Client: The target's only cysteine lies on a strand that my 63-residue minibinder is modelled to pair with. The target is a TIM barrel protein from Aerococcus urinaeequi.

Target sequence: MIGSCSVTFRDDSVDYIIDLAKEAGIQAIEWSSDNHLPKNDIAQAENVAQLMQEAGLTTSSYGTYYKLGSFDDFEPFIQIAQIVDASIIRVWAGEEGSADVDGEYREDIIEDANRIGKMASEANLSIALEYHMDTLTDTPASAQQLTQEITAPNAYL

Starting binder: MRVYEVGGYRFEVADFPAELVPPVPEAILERLARILELFPKRRGQVFVIFPDGQIVRLDYEER

Folding the sequences together gives this model.
Amino acid sequence: MIGSCSVTFRDDSVDYIIDLAKEAGIQAIEWSSDNHLPKNDIAQAENVAQLMQEAGLTTSSYGTYYKLGSFDDFEPFIQIAQIVDASIIRVWAGEEGSADVDGEYREDIIEDANRIGKMASEANLSIALEYHMDTLTDTPASAQQLTQEITAPNAYL
Amino acid sequence: MRVYEVGGYRFEVADFPAELVPPVPEAILERLARILELFPKRRGQVFVIFPDGQIVRLDYEER
Repeated sequence: MIGSCSVTFRDDSVDYIIDLAKEAGIQAIEWSSDNHLPKNDIAQAENVAQLMQEAGLTTSSYGTYYKLGSFDDFEPFIQIAQIVDASIIRVWAGEEGSADVDGEYREDIIEDANRIGKMASEANLSIALEYHMDTLTDTPASAQQLTQEITAPNAYL
Repeated sequence: MRVYEVGGYRFEVADFPAELVPPVPEAILERLARILELFPKRRGQVFVIFPDGQIVRLDYEER
């Protein structure tokens, strides 16, 4: 199955992206929380879900900028993912690179990952960690260590 | 770093480390290149979901 990420089309409408995906033979879309699927915008999520269903396309994942360690309200992201039938919510492993943090910071990341992993599991969702600079997944060693430290079985790289 | 060059496009595996994801078959990259000819964006991100559920993310750029 071949897919595209909506961040490629930051300034384009949902309608345009879906029409292009249908024409080009793209089968799946990852929708971004910052561009097309804001948390708390239920009406937009319902519109995207309807258009995706009518087009016969799959929402593979919900790409967010939720930062592990923030302990922010995660329920709005779960609600959007459920509306669009995404099975995966992608999040960030903090806001600082692995070489620039201490063990207490790392423990906060792990605790928040386990917290949102439990919430997501109850909704039959998975959490995927973004590989990125300025996060705990900025090196292979740190990323692998982090997945061993997180105990939630539905939170992975 | 894993890079493919097919059909006038450069694809770089976005997943890190690249060794943890399967290689993308040339036939799939050729299909991606044909799909991308319809895209107005000369660079962006696409992905492939394998039959076993593994996902490989690719940064593409038109050369």

Consultant: Every structure and binding effect here comes from computational prediction, and none from measurement. The binder's third strand makes backbone hydrogen bonds through Q45, F47 and I49 to target C5, G3 and M1. Its helix covers target I2, E23, A24 and I26, while a loop reaches target Y131 and P140. Each candidate is compared with the parent sequence, meaning the best design so far.

Client: Binder R57, on the fourth strand, lies against target R90. What would you expect R57Y to do to binding?

Consultant: Probably strengthen it, the predictions say. The tyrosine packs against target C5, E30 and R90 and hydrogen-bonds to the latter two. It likely helps by replacing repulsion between positive charges with a neutral ring whose hydroxyl suits this polar patch. R57Y enters the parent sequence.

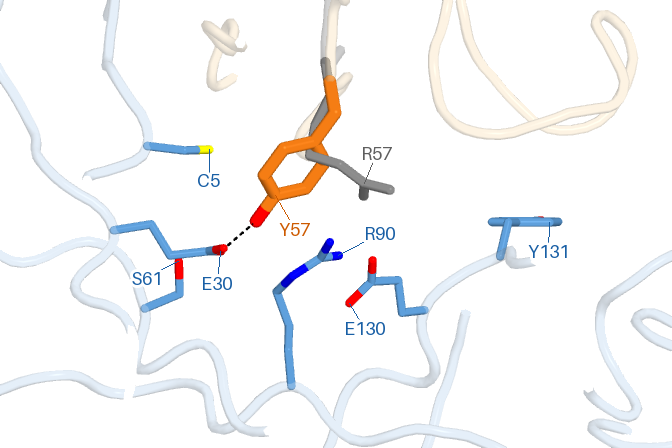
R57Y beside target C5, E30 and R90, with the old side chain gray, the new one orange and target residues blue. Throughout, dashed lines are the polar contacts of just the one model drawn; some don't hold up in repeat predictions, and the text doesn't count them.

Client: Binder F39, in the loop after the helix, touches target F9, L20, A24 and I26. Does F39L make the binder stick better?

Consultant: No, predicted binding stays roughly where it was. Leucine keeps target A24 and I26, and binder P40 picks up target L20. A smaller hydrophobic residue seems adequate, but without a gain, F39 stays.

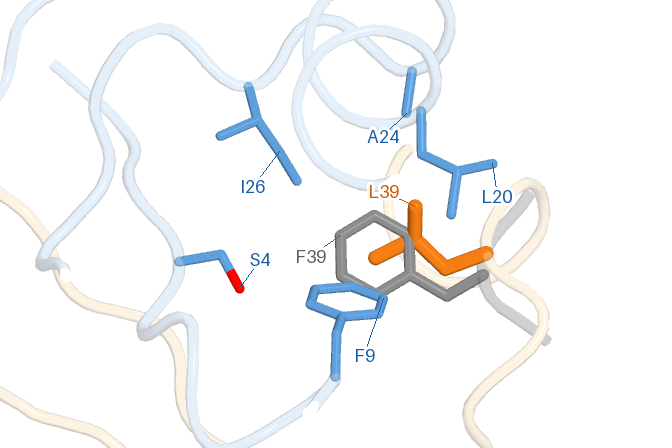
F39L among target F9, L20, A24 and I26.

Client: Binder D15, on the second strand, rests against target Y131. Is D15G affinity-enhancing, affinity-reducing or neutral?

Consultant: Neutral, as computed. Glycine only grazes Y131, which suggests that the aspartate's packing contributes little in this parent sequence. D15 is retained.

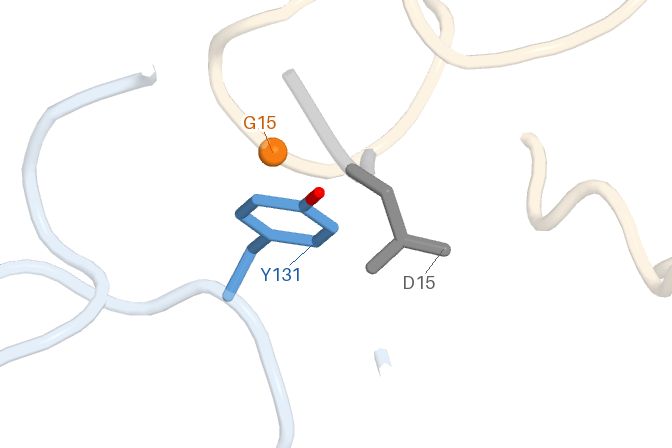
D15G beside target Y131.

Client: D15L/L32K changes that same Y131 neighbor along with binder L32, a helix residue touching target I2. Would it bind better or worse than the parent sequence?

Consultant: Far worse, by prediction, and no reliable bound arrangement emerges, so there are no new contacts to read. Putting a charge against hydrophobic I2 is a plausible cause, though neither mutation is tested alone.

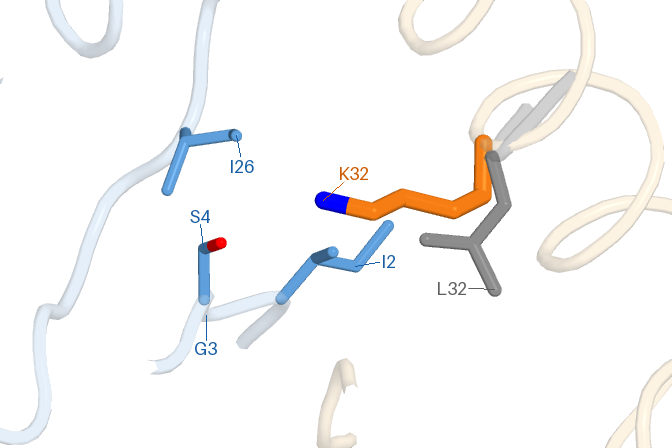
L32K near target I2, G3, S4 and I26.

Client: Binder F47 pairs its backbone with target G3 and also contacts S4, C5, A28, I29, E30 and S60. Would I regret ordering F47R?

Consultant: Probably; predicted binding gets far worse, and the binder cannot be placed with confidence. The phenyl ring appears to anchor the paired strand, filling a space poorly suited to a flexible, charged side chain.

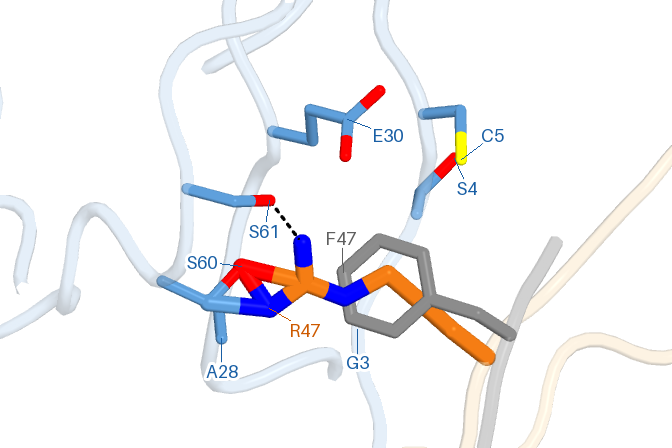
F47R among target G3, C5, A28, E30 and S60.

Client: The binder's loop residue L20 touches target Y131, and its F39 covers target F9, L20, A24 and I26. Does L20H/F39E leave affinity intact?

Consultant: No, computed affinity drops. The histidine merely brushes target Q144, and the glutamate keeps F9 and L20 but loses A24 and I26. Binder F16 gains a backbone hydrogen bond to Y131. A carboxylate on a hydrophobic patch is probably costly, although the histidine may share the blame.

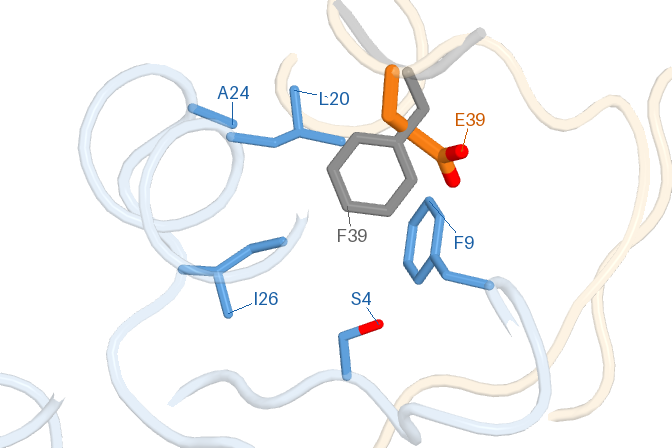
F39E facing target F9, L20, A24 and I26.

Client: Back to binder D15, against target Y131. What should D15S do to binding strength, if anything?

Consultant: Probably nothing, according to the prediction. Serine has no lasting target contact, and binder L20 also leaves Y131. As with glycine, those contacts look dispensable here. The parent sequence is unchanged.

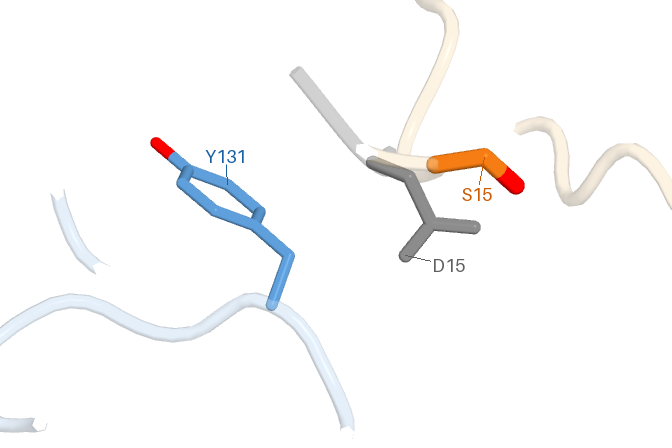
D15S near target Y131.

Client: Binder L38, on the helix, touches target E23 and A24, next to F39 on its hydrophobic patch. Does L38Q/F39L improve the grip?

Consultant: No, modelled binding is about the same. Glutamine packs against target A24 and hydrogen-bonds to its backbone, leucine touches target L20, A24 and I26, and binder P40 reaches target L20. Position 38 apparently accepts a polar residue. Neither mutation is kept.

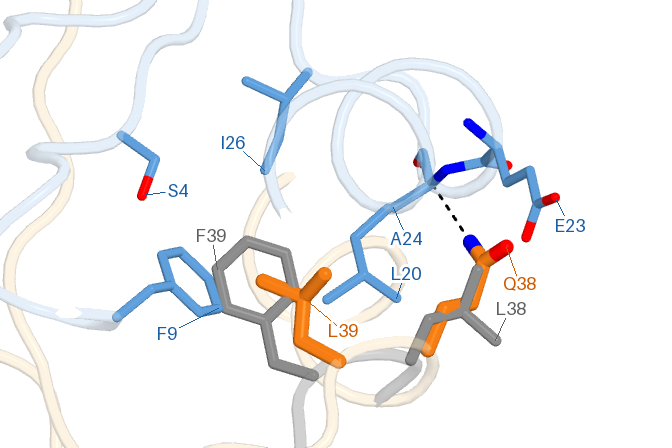
L38Q/F39L with target L20, E23, A24 and I26.

Client: Binder F16, in a loop, skims target Y131, T137, D138 and P140, while G44, on the third strand, just reaches target T8. How would you classify F16H/G44Y?

Consultant: As strongly affinity-reducing in the prediction. The tyrosine packs against T8, and the histidine grazes Y131 and L157. Binder K41 loses its salt bridge to target D12, and binder D15 and L20 leave Y131. D15 now pairs with target R90 but also nears the like-charged E130. Both regions seem to shift, and I cannot separate the mutations' effects.

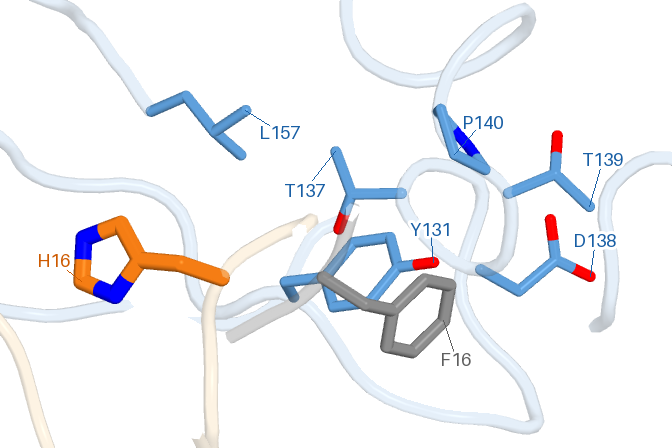
F16H near target Y131, P140 and L157.

Client: Binder I35, on the helix, touches target I2, A24 and I26, and Q45 makes backbone hydrogen bonds with target C5 and T8. Better or worse with I35A/Q45R?

Consultant: Better than the parent sequence, as modelled. Arginine preserves those bonds and adds a salt bridge to target E130. Alanine keeps A24 and I26 but loses I2, while binder R31 gains a hydrogen bond to target Q27. The charge pair, a resettled helix or both could be responsible. Both mutations carry forward.

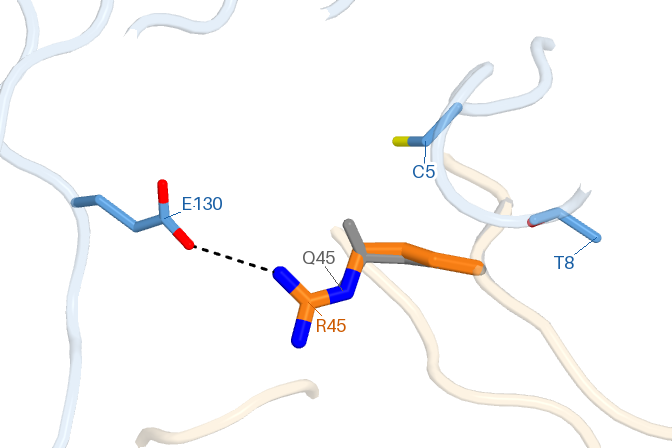
Q45R with target C5, T8 and E130.

Client: Binder V21, in a loop, has no persistent target contact, and I28, on the helix, hardly reaches target I2. Is V21A/I28D an order I'd regret?

Consultant: No, it improves predicted binding. A21 still makes no regular contact, while D28 packs against I2. Elsewhere, binder D15 forms a salt bridge with target R90, and P17 meets target Y131. Aspartate is an unlikely partner for isoleucine, so the local contacts do not explain the gain. Both mutations join the parent sequence.

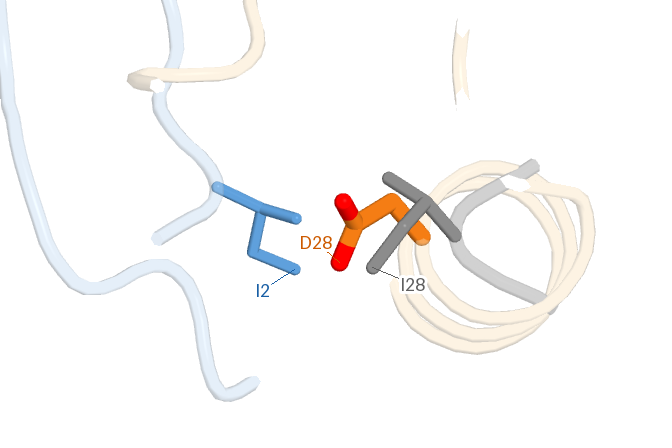
I28D beside target I2.

Client: Binder E37 is on the helix, without a consistent target partner. Does E37R preserve affinity?

Consultant: Yes, computed affinity is intact. Arginine finds no partner either, which is probably why reversing the charge matters so little. E37 stays.

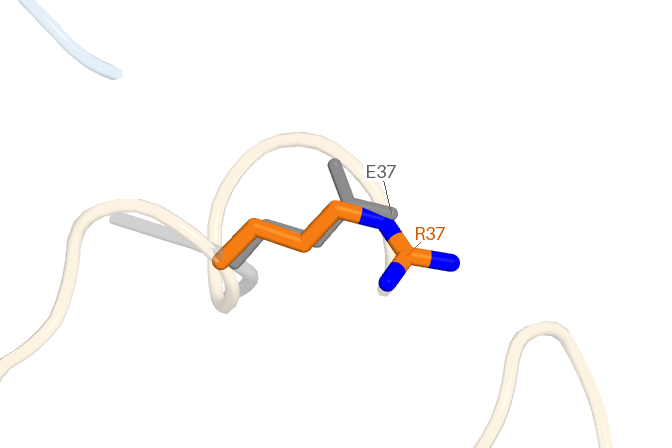
E37R, with no target residue close enough to be drawn.

Client: Binder L38 still lies against target E23 and A24. What do you expect from L38F?

Consultant: Essentially no change in predicted binding. Phenylalanine touches the same residues, so the larger ring seems to find nothing extra to hold. L38 remains.

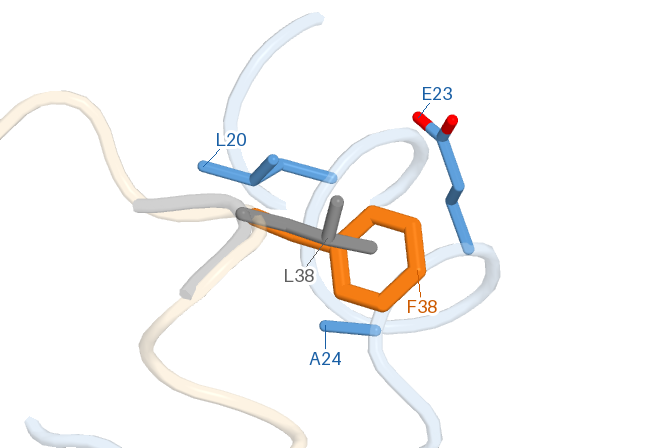
L38F beside target L20, E23 and A24.

Client: The binder's loop residue P17 touches target Y131 and P140, and A35 touches target A24 and I26. Does P17E/A35Y stick better?

Consultant: No, it makes predicted binding far worse. Glutamate keeps only Y131, and the salt bridge from binder D15 to target R90 disappears. Tyrosine contacts A24 and I26, but binder F39 loses both. The big ring may crowd out F39, and removing the proline may loosen the loop.

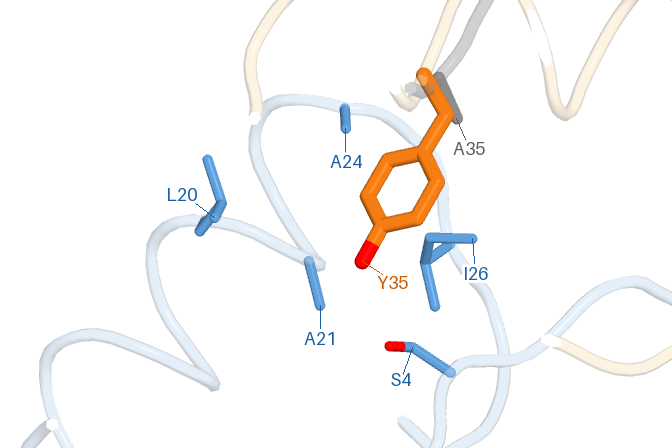
A35Y among target L20, A21, A24 and I26.

Client: In the current parent sequence, binder F16 rests on target L157. Is F16P enhancing, reducing or neutral?

Consultant: Affinity-enhancing, by prediction. Proline keeps L157, binder L20 gains target P140, and binder P40 gains target F9, although R45 now sits near the positive target R90. Proline restricts the backbone, so it may hold the loop in a shape that fits. F16P is carried forward.

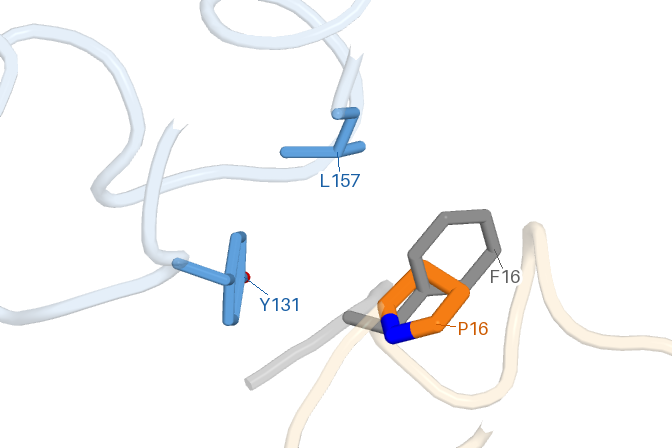
F16P with target Y131 and L157.

Client: Binder A35 sits on target A24 and I26, while Y57 touches target C5 and hydrogen-bonds to E30, S61 and R90. Would A35W/Y57N bind better or worse?

Consultant: Far worse than the parent sequence, as computed. Asparagine scarcely reaches C5 and R90, and those hydrogen bonds vanish. Tryptophan keeps A24 and I26, but binder L38 loses target E23 and F39 loses target S4. Too little reach at 57 and too much bulk at 35 are both plausible causes.

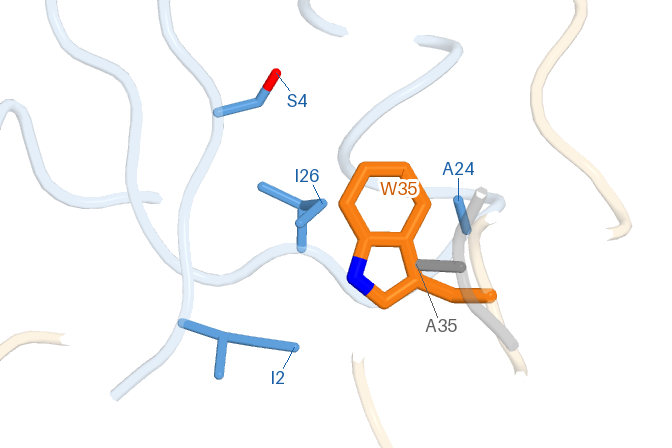
A35W near target I2, S4, A24 and I26.

Client: Binder D15 salt-bridges to target R90 and hydrogen-bonds to the backbone of Y131, while P17 lies against target Y131 and P140. Does affinity survive D15P/P17D intact?

Consultant: No, predicted affinity falls. P15 only brushes Y131, D17 has no stable contact, and binder E19 and L20 leave target P140. Binder R45 regains its bridge to target E130, but that apparently cannot offset the loop's lost contacts. Either mutation could contribute.

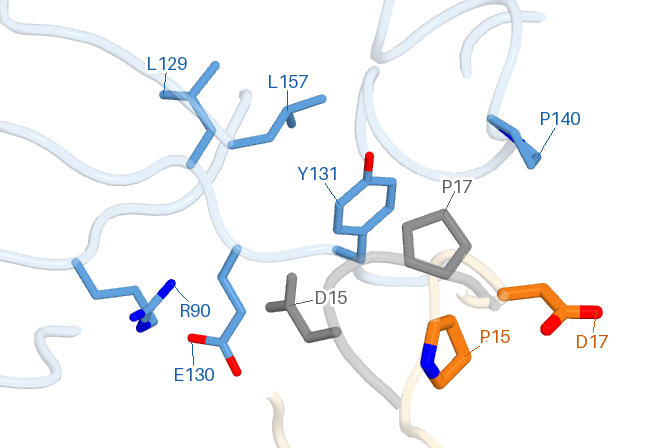
D15P/P17D with target R90, Y131, P140 and L157.

Client: Which design comes out best overall?

Consultant: The one carrying F16P/V21A/I28D/I35A/Q45R/R57Y. It is predicted to bind far better than the start, with a confidently modelled interface.

Its sequence: MRVYEVGGYRFEVADPPAELAPPVPEADLERLARALELFPKRRGRVFVIFPDGQIVYLDYEER

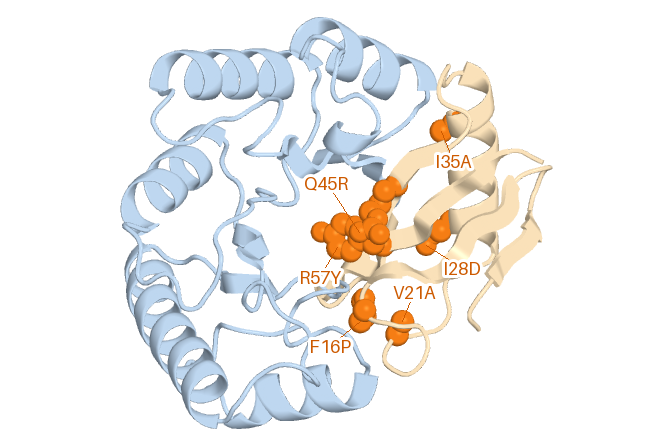
The whole final complex, with the target pale blue, the binder pale orange and side chains that differ from the start as orange spheres.

Client: So what does this target want from a binder?

Consultant: The predictions favor a strand pairing with target M1, G3 and C5 through binder positions 49, 47 and 45, with phenylalanine at 47. Beside it, they favor tyrosine at 57 to reach target E30, S61 and R90. Arginine at either 47 or 57 fares worse.

Along the helix and the following loop, they favor hydrophobic residues at binder 32 and 39, where phenylalanine and leucine both serve at 39. Alanine at 35 with arginine at 45 is favored as a pair, as is alanine at 21 with aspartate at 28. Positions 37 and 38 tolerate the changes tried.

Near target Y131, P140 and L157, they favor proline at binder 16, with P17 retained. D15 is replaceable early on, but may matter once it pairs with target R90. On the evidence of combined mutations only, the predictions also advise against charges at 32 or 39, large aromatics at 35, acidic residues at 17, and F16H/G44Y.